Mutating a minibinder against bacterial fluoroacetyl-CoA thioesterase

The target was bacterial fluoroacetyl-CoA thioesterase: MELKAGMTAKAELLVDKTCTADVWGSGNLEVLSTPRLIALMEQAATEVLKGRLEEGMTSVGTSIKMSHTAATPIGLTVWAEAKLLSFSGRTFEFYIKAFDEAGSIGEAEHTRAAVKIERFMEKVLAKRK

The starting binder was: SKEVELRWDENSLLDFSEFLRLLMAYARSGKSFEEVVEELFPGYDVEEVRKDYNRFMEAFRNAF

Folding the sequences together gives this model.
């Protein structure tokens, strides 16, 4: 199916000890860490693009600006909903909302770029000594 | 509310996914930072990884 502005996708997770702030070191509380929420938001954005890029291509995130406005304890489910707002060339702009079972917990503006897998990995692997 | 802004490109040593893998492994392992980096990212320059790791961690200074 061809990409169109307005397409959406979701990703979710059940909060457990593996994703809490005190374990991730981003904070001291036993609540969903902000880095893990950002990863979930990215995952939702990649789901919008899944199967819709040319063969040999993938997307990489290039920026995110987000807010994390409420804490979520262990035992609750969190989900992110990504909407493709626009795209031009190989750049994709997303707006992302996140929720737990009690309501909104955050939102983001996120940019991804389509890259050729082989060329991108060649540059990444060149970092090896 | 906690606001975070991250920006990276193909010239960054770590992408966000790699940063998260490193963060989780280091926080849980009890091993030195160098040992975790060598296990996850063999051949990477540990001091360059440390620079990127610290840059990412600064973005979360006031986060959950």

All structures here were computed models, and the binding outcomes were predictions drawn from them, not measurements.

The first variant was W8P+F64Y. Binder W8, in the loop after the binder's strand, lay against target G61, T62 and S63 and hydrogen-bonded to the backbone there. The binder's C-terminal F64 sat among target V31, H68, A70 and A71, its backbone bonded to S26 and T34. The pair came out ahead in the prediction and became the best design so far. Y64 kept the old contacts, P8 touched only target T62, and binder F16 shifted from target P35 and I38 toward E42, G61 and T62. Proline may have stiffened the loop, or tyrosine may have suited a partly polar site, but neither could be credited alone.

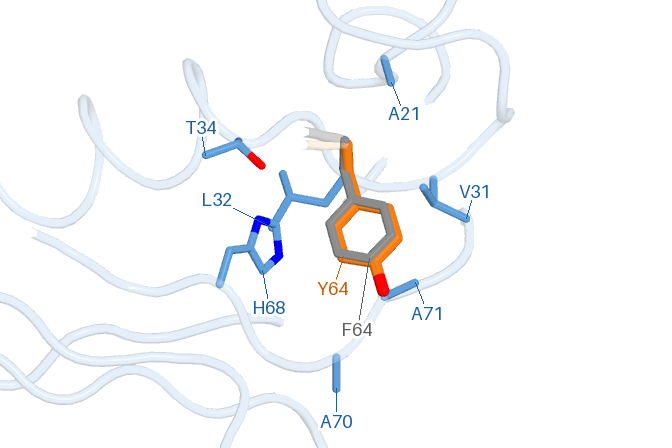
F64Y among target V31, T34, H68, A70 and A71, with the old side chain gray, the new one orange and target residues blue. These views use one predicted model apiece and draw its polar contacts as dashes; the text counts only contacts that most of the models share.

F16Y added a hydroxyl to a ring in the binder's first helix that contacted target E42, G61, T62, I64 and H110. The prediction was essentially unchanged, so F16 stayed. The tyrosine kept those neighbors, reached target S63 and hydrogen-bonded to E42. In this setting, the new bond may only have repaid the cost of stripping water from the polar groups.

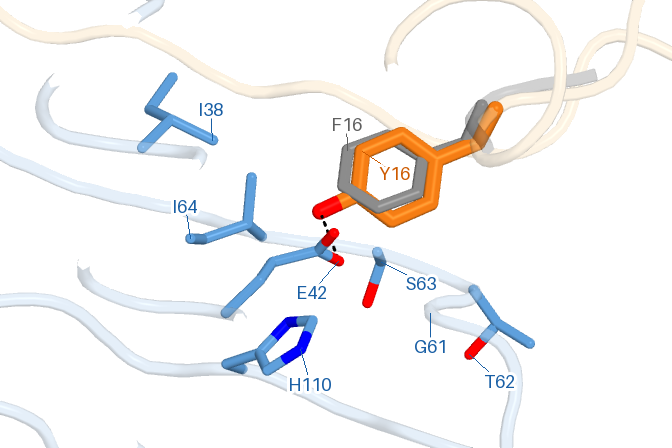
F16Y beside target E42, G61, T62, I64 and H110.

Next came E18R+D45Y. Binder E18, in the first helix, formed a salt bridge with target K127, and binder D45, in a loop, formed one with K129. The calculation disfavored this variant, and it was dropped. R18 rested against target V124 and Y45 against K129, while the salt bridges disappeared along with the backbone bond from binder G43 to target K129. Removing acids beside a lysine-rich stretch plausibly spoiled the charge match, though the disturbed loop could also have been responsible.

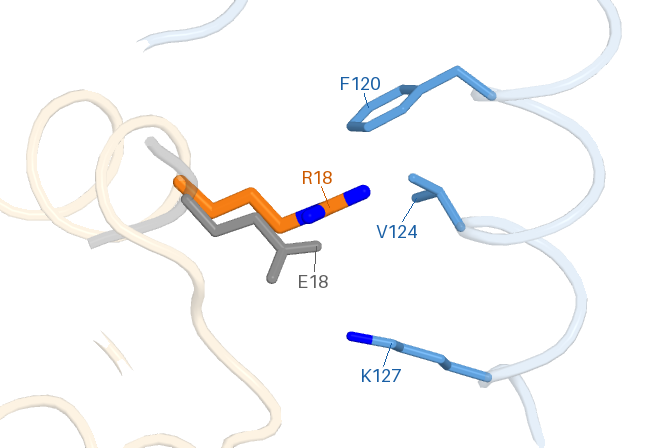
E18R near target F120, V124 and K127.

L13H+F16Y paired the tyrosine with a mutation at binder L13, a loop residue that met target K127 through both its side chain and a backbone hydrogen bond. It came out about level with the best design so far and was not kept. H13 held the backbone bond but lost the packing, and Y16 again bonded to target E42. Since F16Y alone had been neutral, the leucine side chain seemed to contribute little.

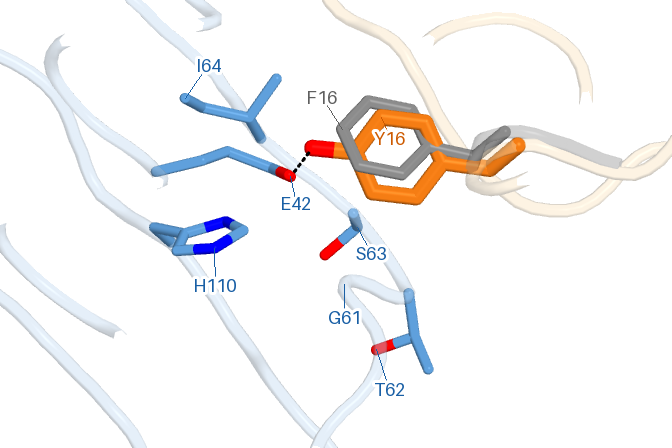
F16Y, made together with L13H, beside target E42, T62, I64 and H110.

G43Y put a large side chain on a binder loop glycine whose backbone hydrogen-bonded to that of target K129. It was expected to hurt binding badly and was discarded. The binder could no longer be placed reliably, leaving no new contacts to interpret. Glycine allows backbone angles that other residues resist, so tyrosine may have distorted the loop.

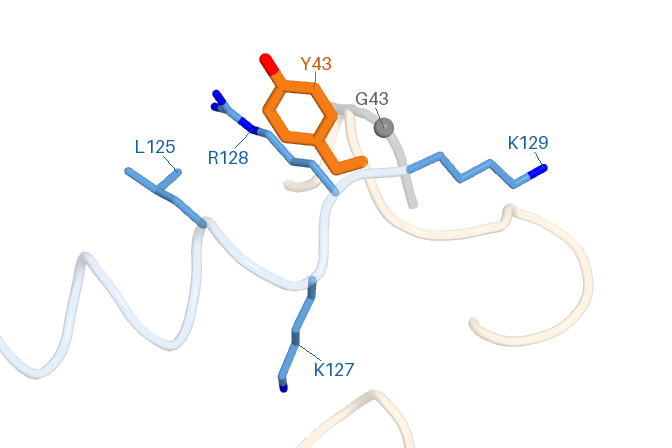
G43Y laid onto the earlier design's pose, near target K127, R128 and K129.

In P42Q+M57S, the binder's loop proline had made a backbone hydrogen bond to target R128, while M57, in its third helix, only grazed target W24, G25 and S26. This variant fell far behind in the prediction and was set aside. No dependable binding arrangement emerged. Proline might have shaped the loop and methionine might have supported the binder's fold, but their effects could not be separated.

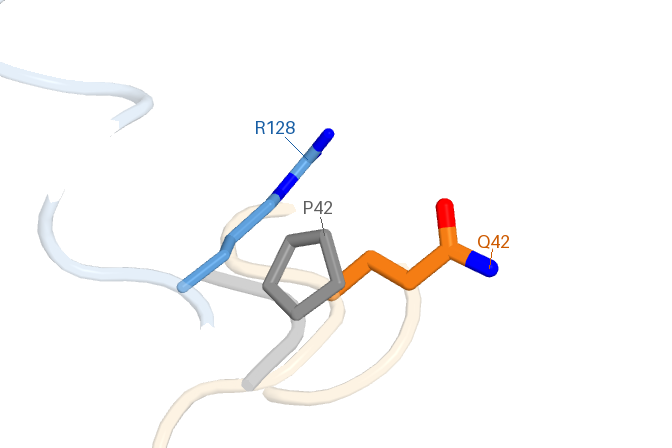
P42Q next to target R128.

E3I+G43Y combined the loop tyrosine with a mutation at binder E3, a strand residue that brushed target M66 and S67. The calculation disfavored the pair, and neither was kept. This time the complex could be read: I3 touched target K65, and Y43 lay against K127 and R128. However, the backbone bonds from binder positions 42 and 43 were gone, as was the contact between binder V4 and target I38. The added packing apparently did not make up for the loop's lost hydrogen bonds.

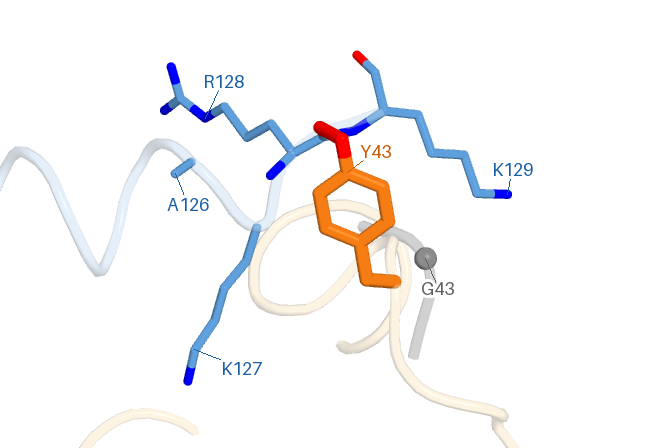
G43Y near target K127, R128 and K129, with the old binder laid onto the new pose.

E18V removed the binder acid that paired with target K127. It made no real difference to the prediction, and E18 remained. Valine found no lasting contact with the target, while binder Y44 gained a hydrogen bond to the backbone of target V124 and a contact with R128. Either the salt bridge was dispensable or those gains offset it, so its loss alone probably did not explain E18R+D45Y.

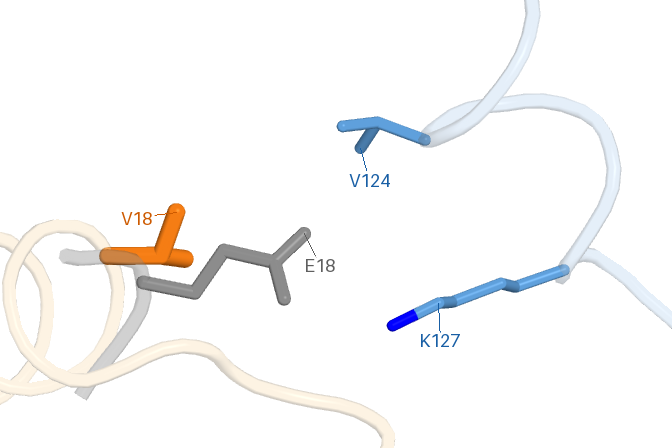
E18V near target V124 and K127.

F60L shrank a residue in the binder's third helix that rested on target S26, T34, P35 and I38. It was strongly disfavored by the calculation and went no further. The model gave no trustworthy placement for the binder. Leucine is also hydrophobic, which suggested that this patch needed the reach or flat face of the ring.

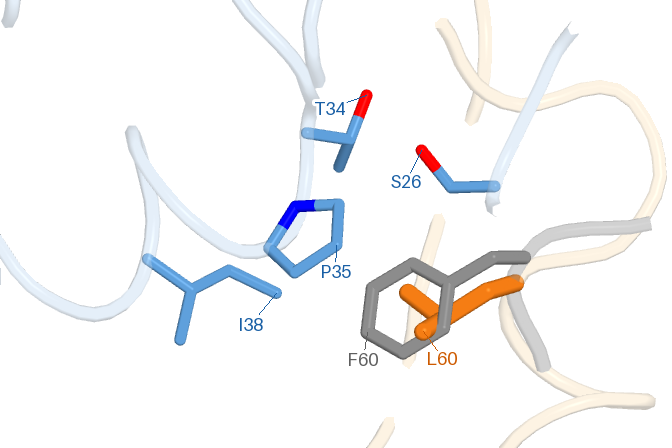
F60L against target S26, T34, P35 and I38.

F16S replaced the binder ring lying on target E42, G61, T62, I64 and H110 with a small polar group. The variant came out behind in the prediction and was dropped. Its position on the target was uncertain, but serine probably left empty the space that the ring had filled.

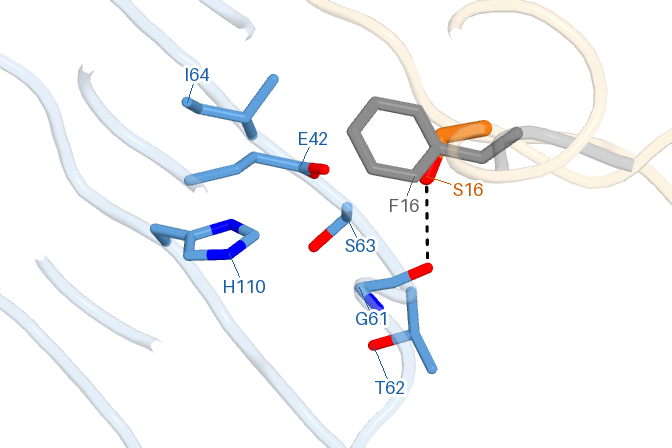
F16S beside target E42, G61, T62, I64 and H110.

F16R put a long, positive side chain in the same place, where the ring had touched acidic target E42. The mutation was expected to hurt a great deal, so F16 stayed. No convincing complex formed in the model. A nearby opposite charge was evidently not enough, perhaps because arginine was costly to bury against target I64 and replaced the ring's packing poorly.

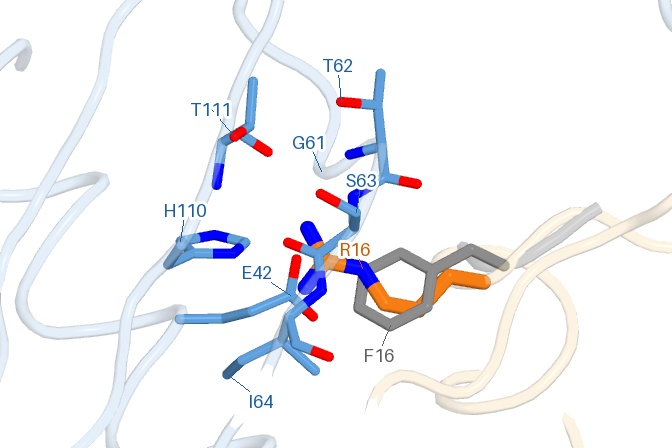
F16R laid onto the earlier design's pose, near target E42, T62, I64 and H110.

Y44V trimmed a binder loop residue that leaned on target K127. The calculation had no clear preference, and the mutation was not adopted. Valine still reached the lysine, and binder R7 regained a contact with target S63. The aromatic ring at this loop position therefore looked optional.

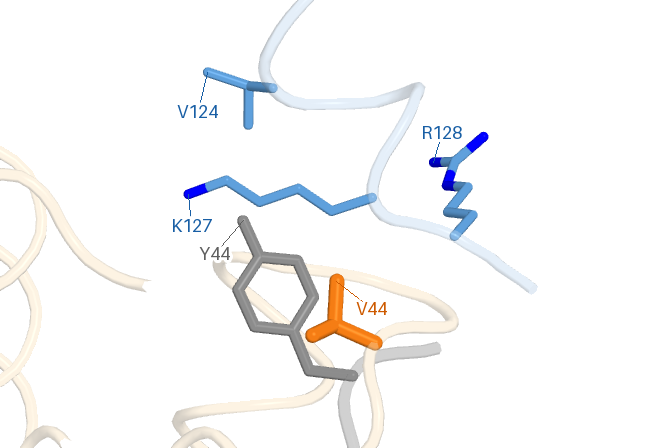
Y44V near target V124, K127 and R128.

Y64I exchanged the binder's terminal ring, seated among target V31, H68, A70 and A71, for a branched aliphatic group. It was disfavored by the calculation and left behind. The bound arrangement was too uncertain to assign contacts. Both phenylalanine and tyrosine had fitted here, so the site probably preferred an aromatic shape over hydrophobicity alone.

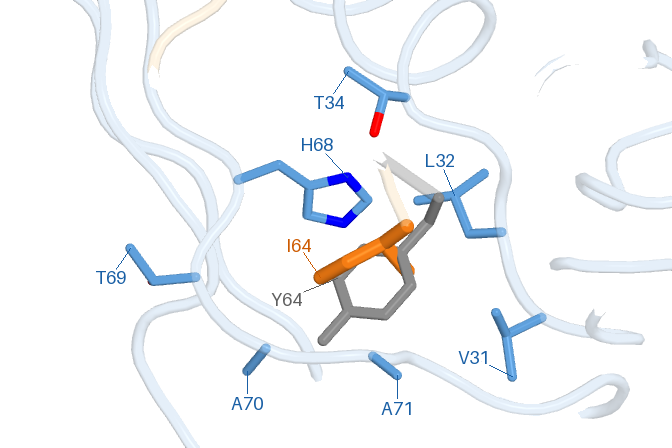
Y64I among target V31, T34, H68, A70 and A71.

E3Y placed a ring on the binder's strand, where glutamate had made only glancing contact with target M66 and S67. Predicted binding stayed about the same, and E3 was retained. Tyrosine settled against target S67, but covering a small polar residue likely offered little benefit.

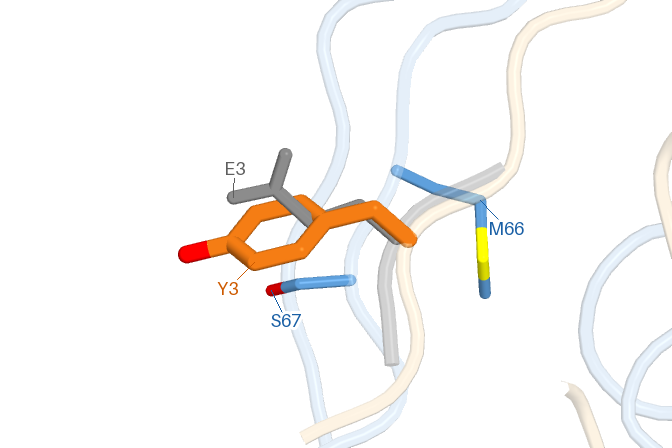
E3Y beside target M66 and S67.

D45W+Y64S changed both the binder acid paired with target K129 and the terminal ring near target V31 and H68. It came out far behind in the prediction and was discarded. The model could not settle on a bound position. Losing the ring was a plausible cause, given Y64I, but a bulky replacement for D45 had also appeared in a disfavored pair, so either mutation could have contributed.

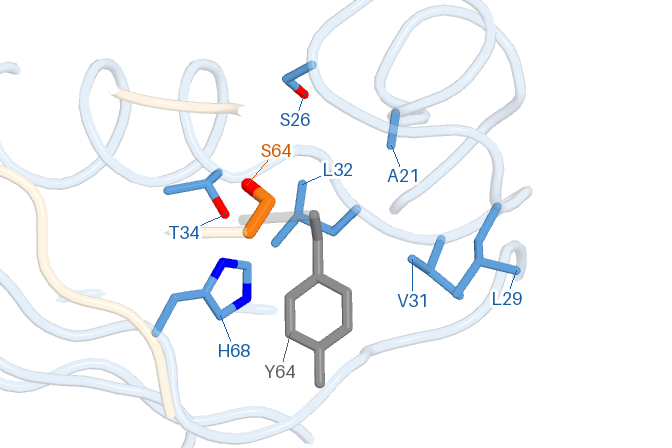
Y64S laid onto the earlier design's pose, near target S26, V31, T34 and H68.

M24E introduced an acid into the binder's first helix, where methionine touched target W24 and R36. The calculation favored it, and it became the best design so far. E24 stayed against target W24 but no longer touched R36, and binder F16 traded target T62 for I38. Longer-range attraction to the arginine was possible, but no salt bridge appeared, and the contacts did not clearly explain the gain.

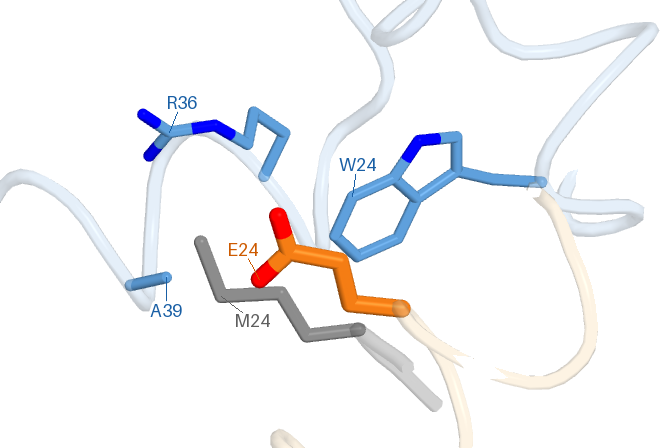
M24E near target W24, R36 and A39.

S17E+A63S was built on that design. Binder S17, in the first helix, scarcely reached target E42 and G61, and binder A63, near the C-terminus, touched target T34. The pair was expected to help and was carried forward. E17 extended to target V60, and the binder's new S63 kept the T34 contact. Binder E3 also met target S67 and F16 recovered T62, while binder R28 lost target T18. Glutamate's longer reach was one possible explanation, though neither mutation was tested alone.

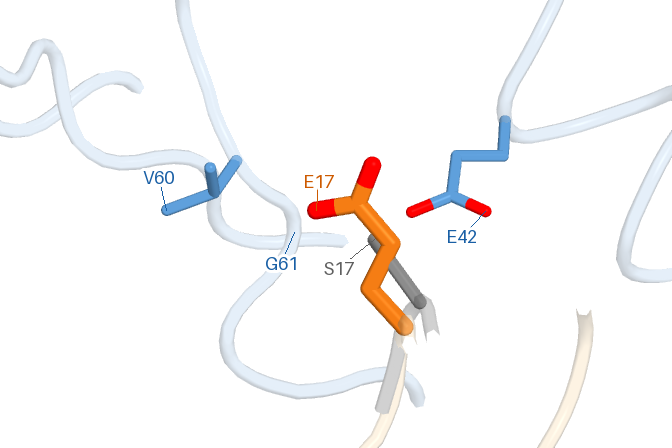
S17E beside target E42, V60 and G61.

F16Y was then tried in this background, where the binder's phenylalanine contacted target I38, E42, G61, T62 and I64. It came out far ahead in the prediction and was kept. Y16 hydrogen-bonded to target E42 as before, and exchanged I38 for target S63. Around it, binder L6 gained a contact with target I38, binder E17 with E42, and binder L20 with P35. The same hydrogen bond had brought no advantage twice before, so the intervening mutations probably let the surrounding interface fit more closely around the tyrosine.

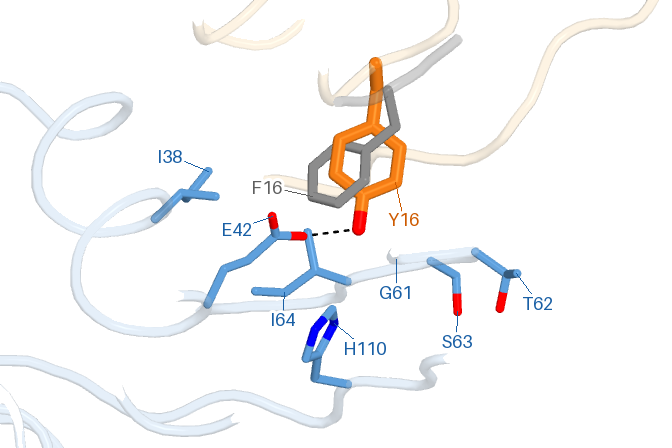
F16Y among target I38, E42, G61, T62, S63 and I64.

That variant, W8P+F16Y+S17E+M24E+A63S+F64Y relative to the start, was the best overall. It was strongly favored over the starting binder, and its interface was predicted with confidence.

Its sequence was: SKEVELRPDENSLLDYEEFLRLLEAYARSGKSFEEVVEELFPGYDVEEVRKDYNRFMEAFRNSY

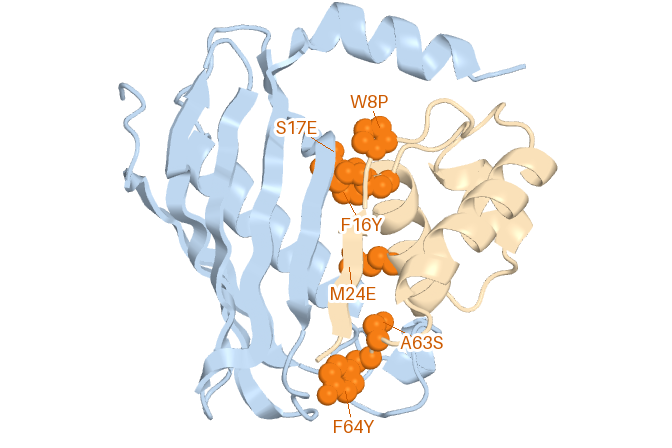
The whole final complex, with the target pale blue, the binder pale orange and side chains that differ from the start as orange spheres.

For this target, the predictions favored aromatic side chains at binder positions 16, 60 and 64. Position 16 did best as a tyrosine bonded to target E42, but only once E17, E24 and S63 were present in the binder. Position 60 favored phenylalanine over leucine against target T34, P35 and I38, and position 64 accommodated tyrosine or phenylalanine beside target V31 and H68. Every nonaromatic replacement tried at these positions came out behind.

The favored models also paired the backbone of binder K2, V4 and L6 with target H68, M66 and I64, and laid binder L20 and L23 over the target's W24 and P35 patch, although none of these was mutated. Glutamate was favored at binder position 24 and, together with A63S, at 17. In the final model, binder E17 formed a salt bridge with target R112 and a hydrogen bond to the G61 backbone, despite sitting near the like charge of E42.

Along the target's C-terminal R128 and K129, the predictions favored keeping binder G43 and, on the weaker evidence of paired mutations, P42 and D45. Variants with bulky rings at 43 or 45 were disfavored, whereas binder positions 3, 13, 18 and 44 each tolerated a substitution with no predicted gain.